The binder covers a patch of strands and loops on a carboxypeptidase-like regulatory domain-containing protein from Cyclobacteriaceae. The strands offer mostly hydrophobic side chains, while the loops add acidic and polar groups, a tryptophan and a methionine. The binder is a helical minibinder of 72 residues. Every structure and binding effect described here comes from computation, not measurement.

Target sequence: MEIKGKVLAKEGAPIEGATVMVVDGPGSWSDMAAITSKTGEFSLDVNEAGVFKVSVFFNNQSKNYSLEPSSKNQEIVFK

Starting binder: SLEFRREIIELGRELRPLLPPEYRDEYRRLVYSLAIAAAQMEAAGIEPSEEERREAASDIENFVEAALAASQ

At the start, binder helix 1 runs past target A33 and I35 toward the loop holding W29, D31 and M32. Helix 2 lies across that loop and target M21, T19 and F57. The starting binder is the current lead until a variant outranks it.

## Trial 1: positions 5, 9 and 16

When introduced together, R5->Q, I9->Q and R16->N are predicted to impair binding. In the lead, binder R5 hydrogen-bonds to target T19 and the G17 backbone and rests on I35. Binder I9 packs against target A33 and I35, and R16 lies on W29 and forms a salt bridge with D31. The new glutamines only graze the target, and N16 makes no lasting contact. Losing charge and hydrophobic packing together probably explains the drop, but the blame cannot be divided.

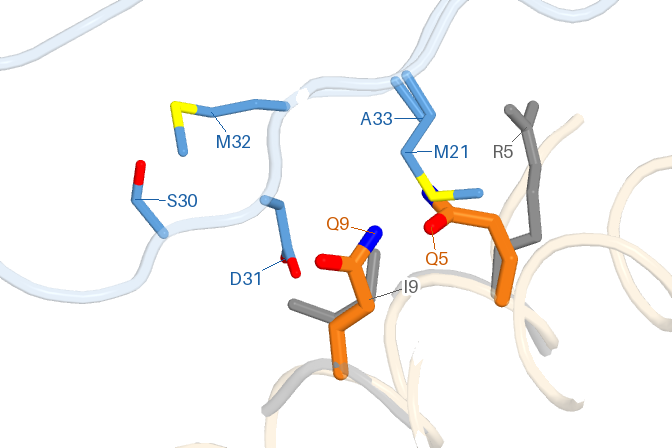
R5->Q and I9->Q near target M21, M32 and A33, with the old binder laid onto the new pose; old side chains are gray, new ones orange and target residues blue. Throughout, dashed lines are the polar contacts of just the one model drawn; a bond that most other predictions lack is treated as absent in the text.

## Trial 2: positions 5, 13 and 28

The combination of R5->Y, R13->K and R28->E counts as a heavy loser for predicted binding. Binder R13 normally pairs with target D31, packs on M32 and hydrogen-bonds to the A33 backbone. Binder R28 lies over target M21, S30 and M32, with hydrogen bonds to S30 and the V22 backbone. The variant cannot be placed reliably, so its contacts are unknown. Putting glutamate near an acidic loop is one plausible cause, though it is not tested alone.

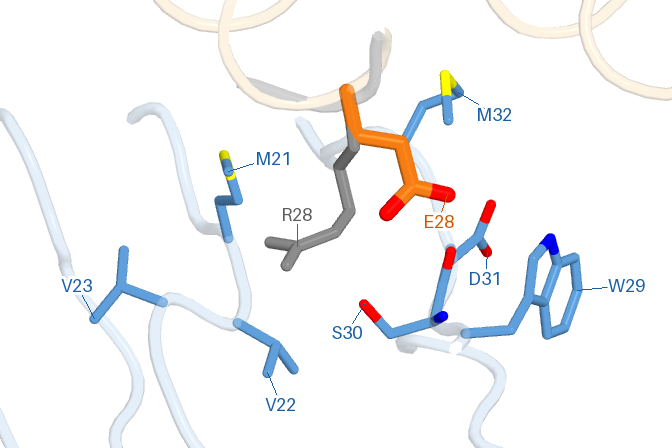
R28->E near target M21, V22, S30 and M32, with the variant laid onto the earlier pose.

## Trial 3: positions 9, 25 and 32

Put simply, I9->V, D25->I and Y32->L are predicted to make the binder stick far less tightly. In the lead, binder D25 only brushes target S28 and W29, while Y32 packs on T19 and M21 and hydrogen-bonds to S55. Leucine cannot make that bond, and valine offers less surface at position 9. With no trustworthy pose, none of the mutations can be singled out.

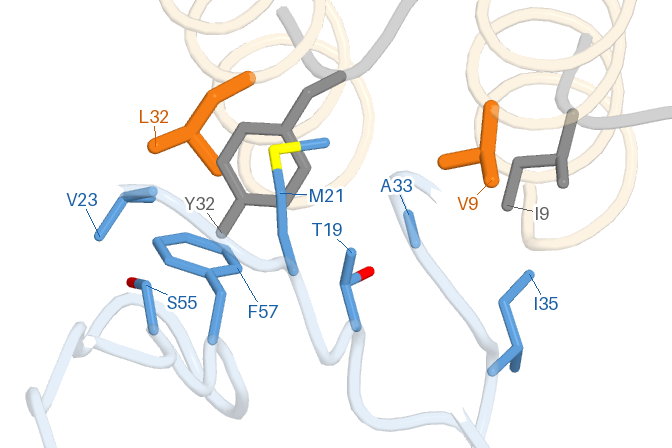
Y32->L and I9->V near target T19, M21, A33, I35 and S55.

## Trial 4: position 9

The I9->F variant is predicted to bind less tightly than the current lead. The ring keeps isoleucine's contacts with target A33 and I35 and also reaches T19. However, binder Y32 loses T19, and R28 loses its S30 packing and its bond to V22, despite some new contacts elsewhere. The larger side chain may disturb how the neighboring helix sits.

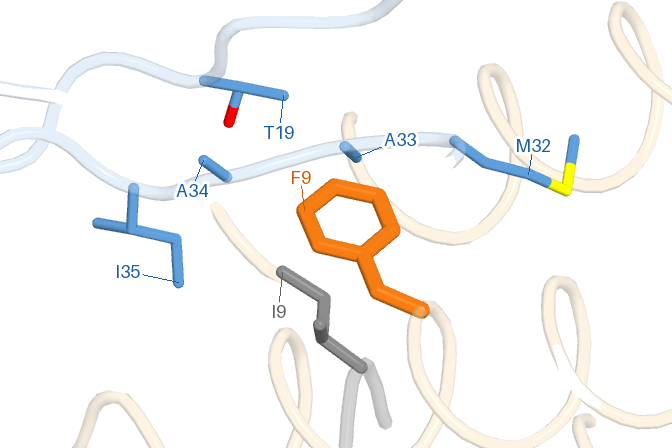
I9->F beside target T19, A33 and I35.

## Trial 5: positions 5, 12 and 35

The predicted outcome for R5->I, G12->R and A35->K, against the current lead, is a large loss. Isoleucine cannot supply the hydrogen bonds of binder R5. Binder G12 and A35, which skim target M32 and T19 respectively, become long and charged and may not fit. These remain guesses, because no dependable pose emerges.

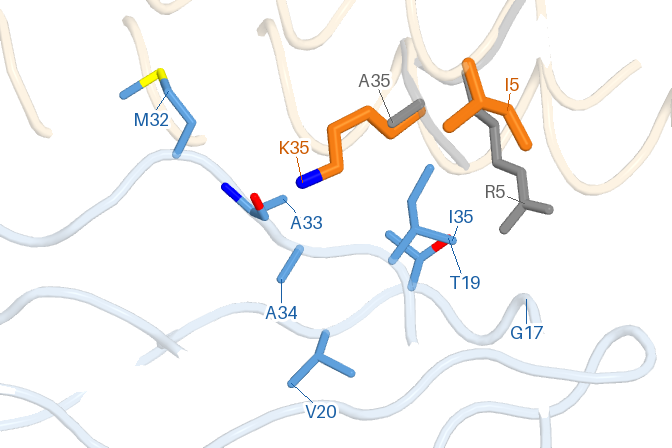
R5->I and A35->K near target G17, T19 and I35, with the variant laid onto the earlier pose.

## Trial 6: position 9

On its own, I9->V is classed as lowering predicted affinity. Valine is just one carbon smaller than the isoleucine that covers target A33 and I35, yet the variant has no reliable pose. Together with the phenylalanine result, this suggests a site with a narrow size preference. The drop is smaller than in trial 3, so the other mutations there probably contribute too.

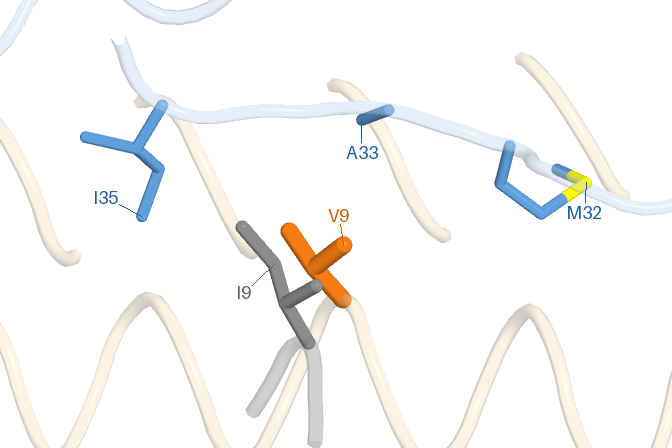
I9->V near target M32, A33 and I35.

## Trial 7: position 13

When introduced into this binder, R13->M impairs predicted binding. Methionine still lies against target D31 and M32, but it loses the salt bridge to D31 and the hydrogen bond to the A33 backbone. Binder R24 and R28 also give up contacts. A neutral chain of similar length seems a poor substitute for a positive charge beside this aspartate.

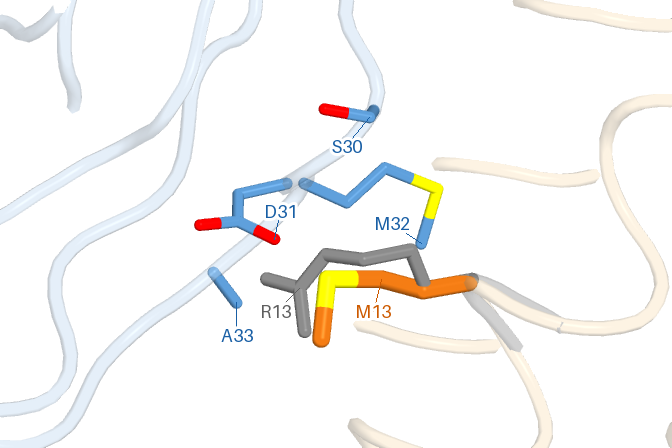
R13->M beside target D31, M32 and A33, with the old binder laid onto the new pose.

## Trial 8: position 5

R5->T comes out a loser for predicted binding. Threonine keeps the packing on target I35 but no longer hydrogen-bonds to G17 or T19, presumably because it is too short. New packing by binder L2 and R6 does not make up the difference.

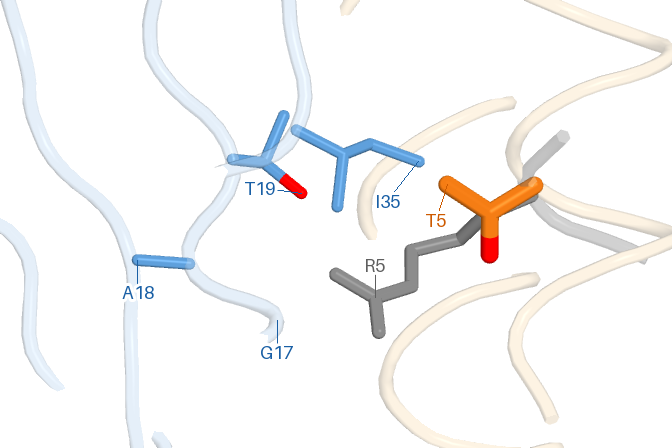
R5->T near target G17, T19 and I35.

## Trial 9: position 6

In short, R6->H is expected to leave the binder sticking about as before. Binder R6 has only a glancing contact with target I35, whereas histidine packs against it. The added contact brings no clear benefit, suggesting that this position is peripheral. The mutation is not kept.

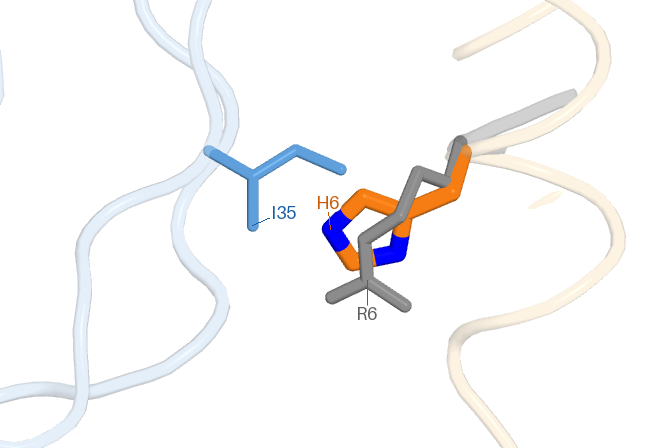
R6->H beside target I35.

## Trial 10: position 28

The R28->K variant is predicted to bind about as tightly as the current lead. Lysine loses the packing on target S30 but preserves the hydrogen bonds to S30 and the V22 backbone, along with the packing on M21 and M32. Either long, positive side chain appears to serve. The lead keeps arginine.

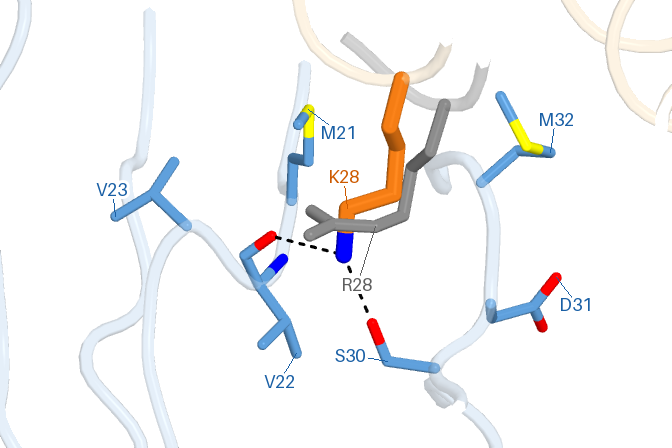
R28->K among target M21, V22, S30 and M32.

## Trial 11: positions 27, 36 and 39

For Y27->L, I36->V and A39->E, the predicted outcome is a wash. Binder L27 packs on target M32 as tyrosine does, and V36 keeps F57 but loses T19. Binder E39 retains alanine's contact with F57 and adds hydrogen bonds to T19 and the N59 backbone. Gains and losses may cancel, or each change may matter little. None is carried forward.

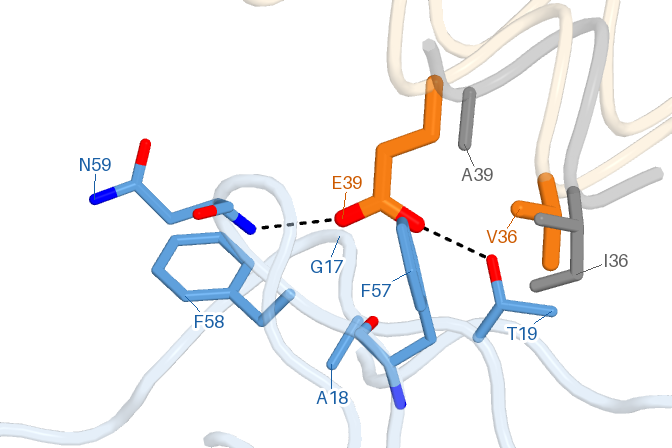
A39->E and I36->V near target T19, F57 and N59.

## Trial 12: position 2

L2->H is classed as enhancing predicted affinity. Binder L2, in the loop before helix 1, has no stable contact with the target. Histidine hydrogen-bonds to target E16 and packs on I35. A ring that can also donate a hydrogen bond seems well suited to this mixed edge of the site. This variant becomes the current lead.

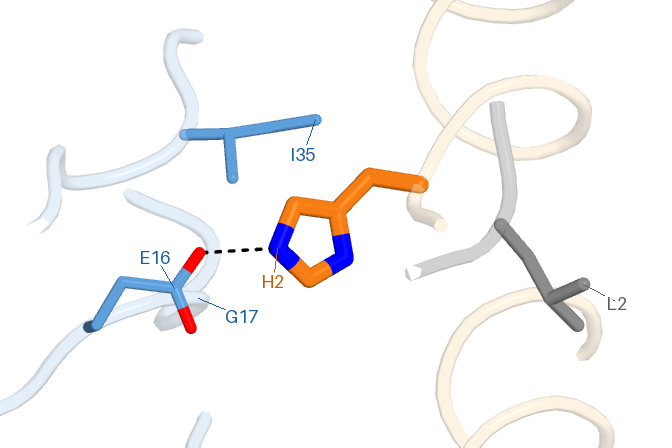
L2->H beside target E16, G17 and I35, with the old binder laid onto the new pose.

## Trial 13: position 28

When introduced into the new lead, R28->I is predicted to impair binding. In this lead's model, binder R28 packs on target V23 and M32. Isoleucine touches M21, V23 and W29 instead, and binder D25 comes close to the like-charged target D24. Since lysine was tolerated earlier, the lost length or positive charge is a likely cause.

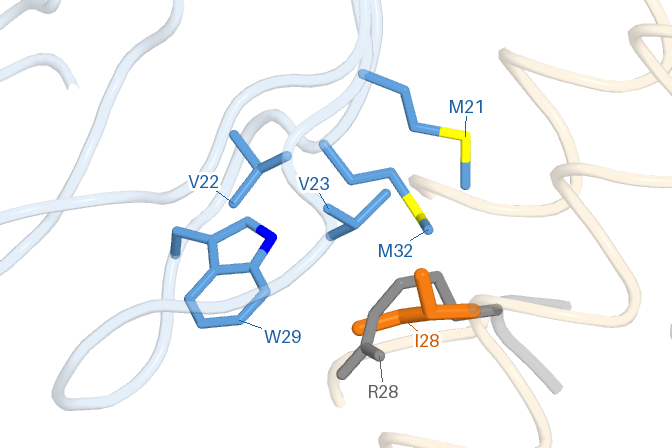
R28->I among target M21, V23, W29 and M32.

## Trial 14: positions 12, 35 and 40

The set of G12->A, A35->L and Q40->R counts as a winner for predicted binding. Binder L35 packs on target T19, where alanine has no steady contact. Binder R40 keeps glutamine's packing on target F57 and its hydrogen bond to N60. Binder A12 still only skims M32, though alanine generally favors a helix more than glycine does. Elsewhere, binder I9 gains target A34 and R13 loses its bond to A33. The credit cannot be split, and all three mutations enter the current lead.

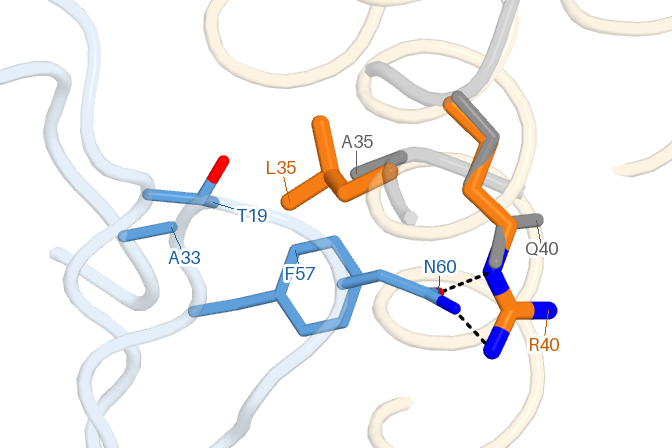
Q40->R and A35->L near target T19, F57 and N60.

## Trial 15: position 32

Put simply, Y32->S is predicted to make the binder stick more tightly. In the lead, binder Y32 now packs on target M21, V22, V23 and M32 and hydrogen-bonds to the V22 and M32 backbones. Serine merely brushes M21, so local contacts do not explain the gain. However, binder R24 gains a salt bridge to target D24, a bond to the G25 backbone and packing on W29, while R16 and R28 leave M32. Removing the ring may let helix 2 settle differently against the loop. The mutation joins the current lead.

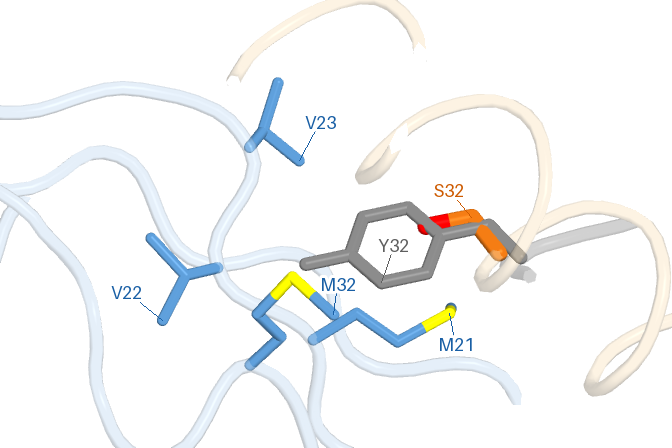
Y32->S near target M21, V22, V23 and M32.

## Trial 16: position 40

The R40->H variant is predicted to bind less tightly than the current lead. Histidine keeps the hydrogen bond to target N60 but loses the packing on F57. Glutamine and arginine both make these contacts, which suggests that a flexible chain is needed to lie along the ring. The lead keeps R40.

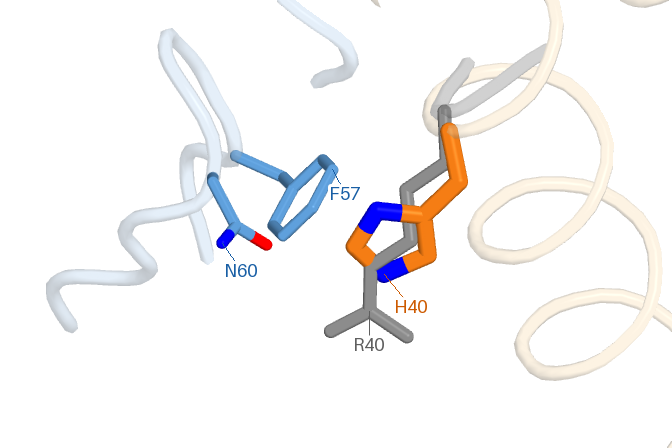
R40->H near target F57 and N60.

## The resulting design

The best design is the trial 15 variant, which carries L2->H, G12->A, Y32->S, A35->L and Q40->R. Its predicted binding is far better than that of the starting binder, and its interface is modelled with confidence.

Final binder: SHEFRREIIELARELRPLLPPEYRDEYRRLVSSLLIAAARMEAAGIEPSEEERREAASDIENFVEAALAASQ

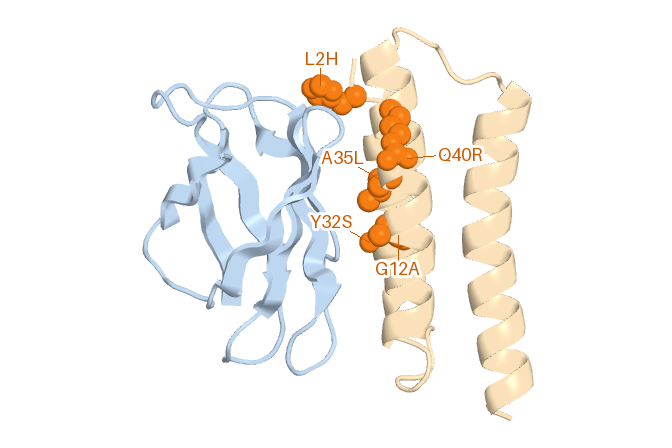
The final complex, with the target in pale blue, the binder in pale orange and side chains that differ from the start as orange spheres.

## What the target wants

On and just before binder helix 1, the predictions favor histidine at position 2 for target E16 and I35, and arginine at 5 to reach G17 and T19. They favor isoleucine at 9 over A33 and I35, and a positive side chain at 13 facing D31.

On helix 2, they favor a long, positive residue at 28 and, in the later background, a small serine at 32, with binder R24 reaching target D24. In the final model, binder Y27 and V31 cover target M32, while L35, I36 and A39 cover the strand surface of T19, M21 and F57. Leucine at 35 is supported only as part of a set. Position 40 appears to need a flexible polar chain that contacts both target F57 and N60.

The predictions argue against shortening position 5, resizing 9, removing the charge at 13 or 28, and placing histidine at 40. They also caution against judging a side chain by its contacts alone, since F9 touches more of the target yet ranks lower, while S32 touches less and ranks higher.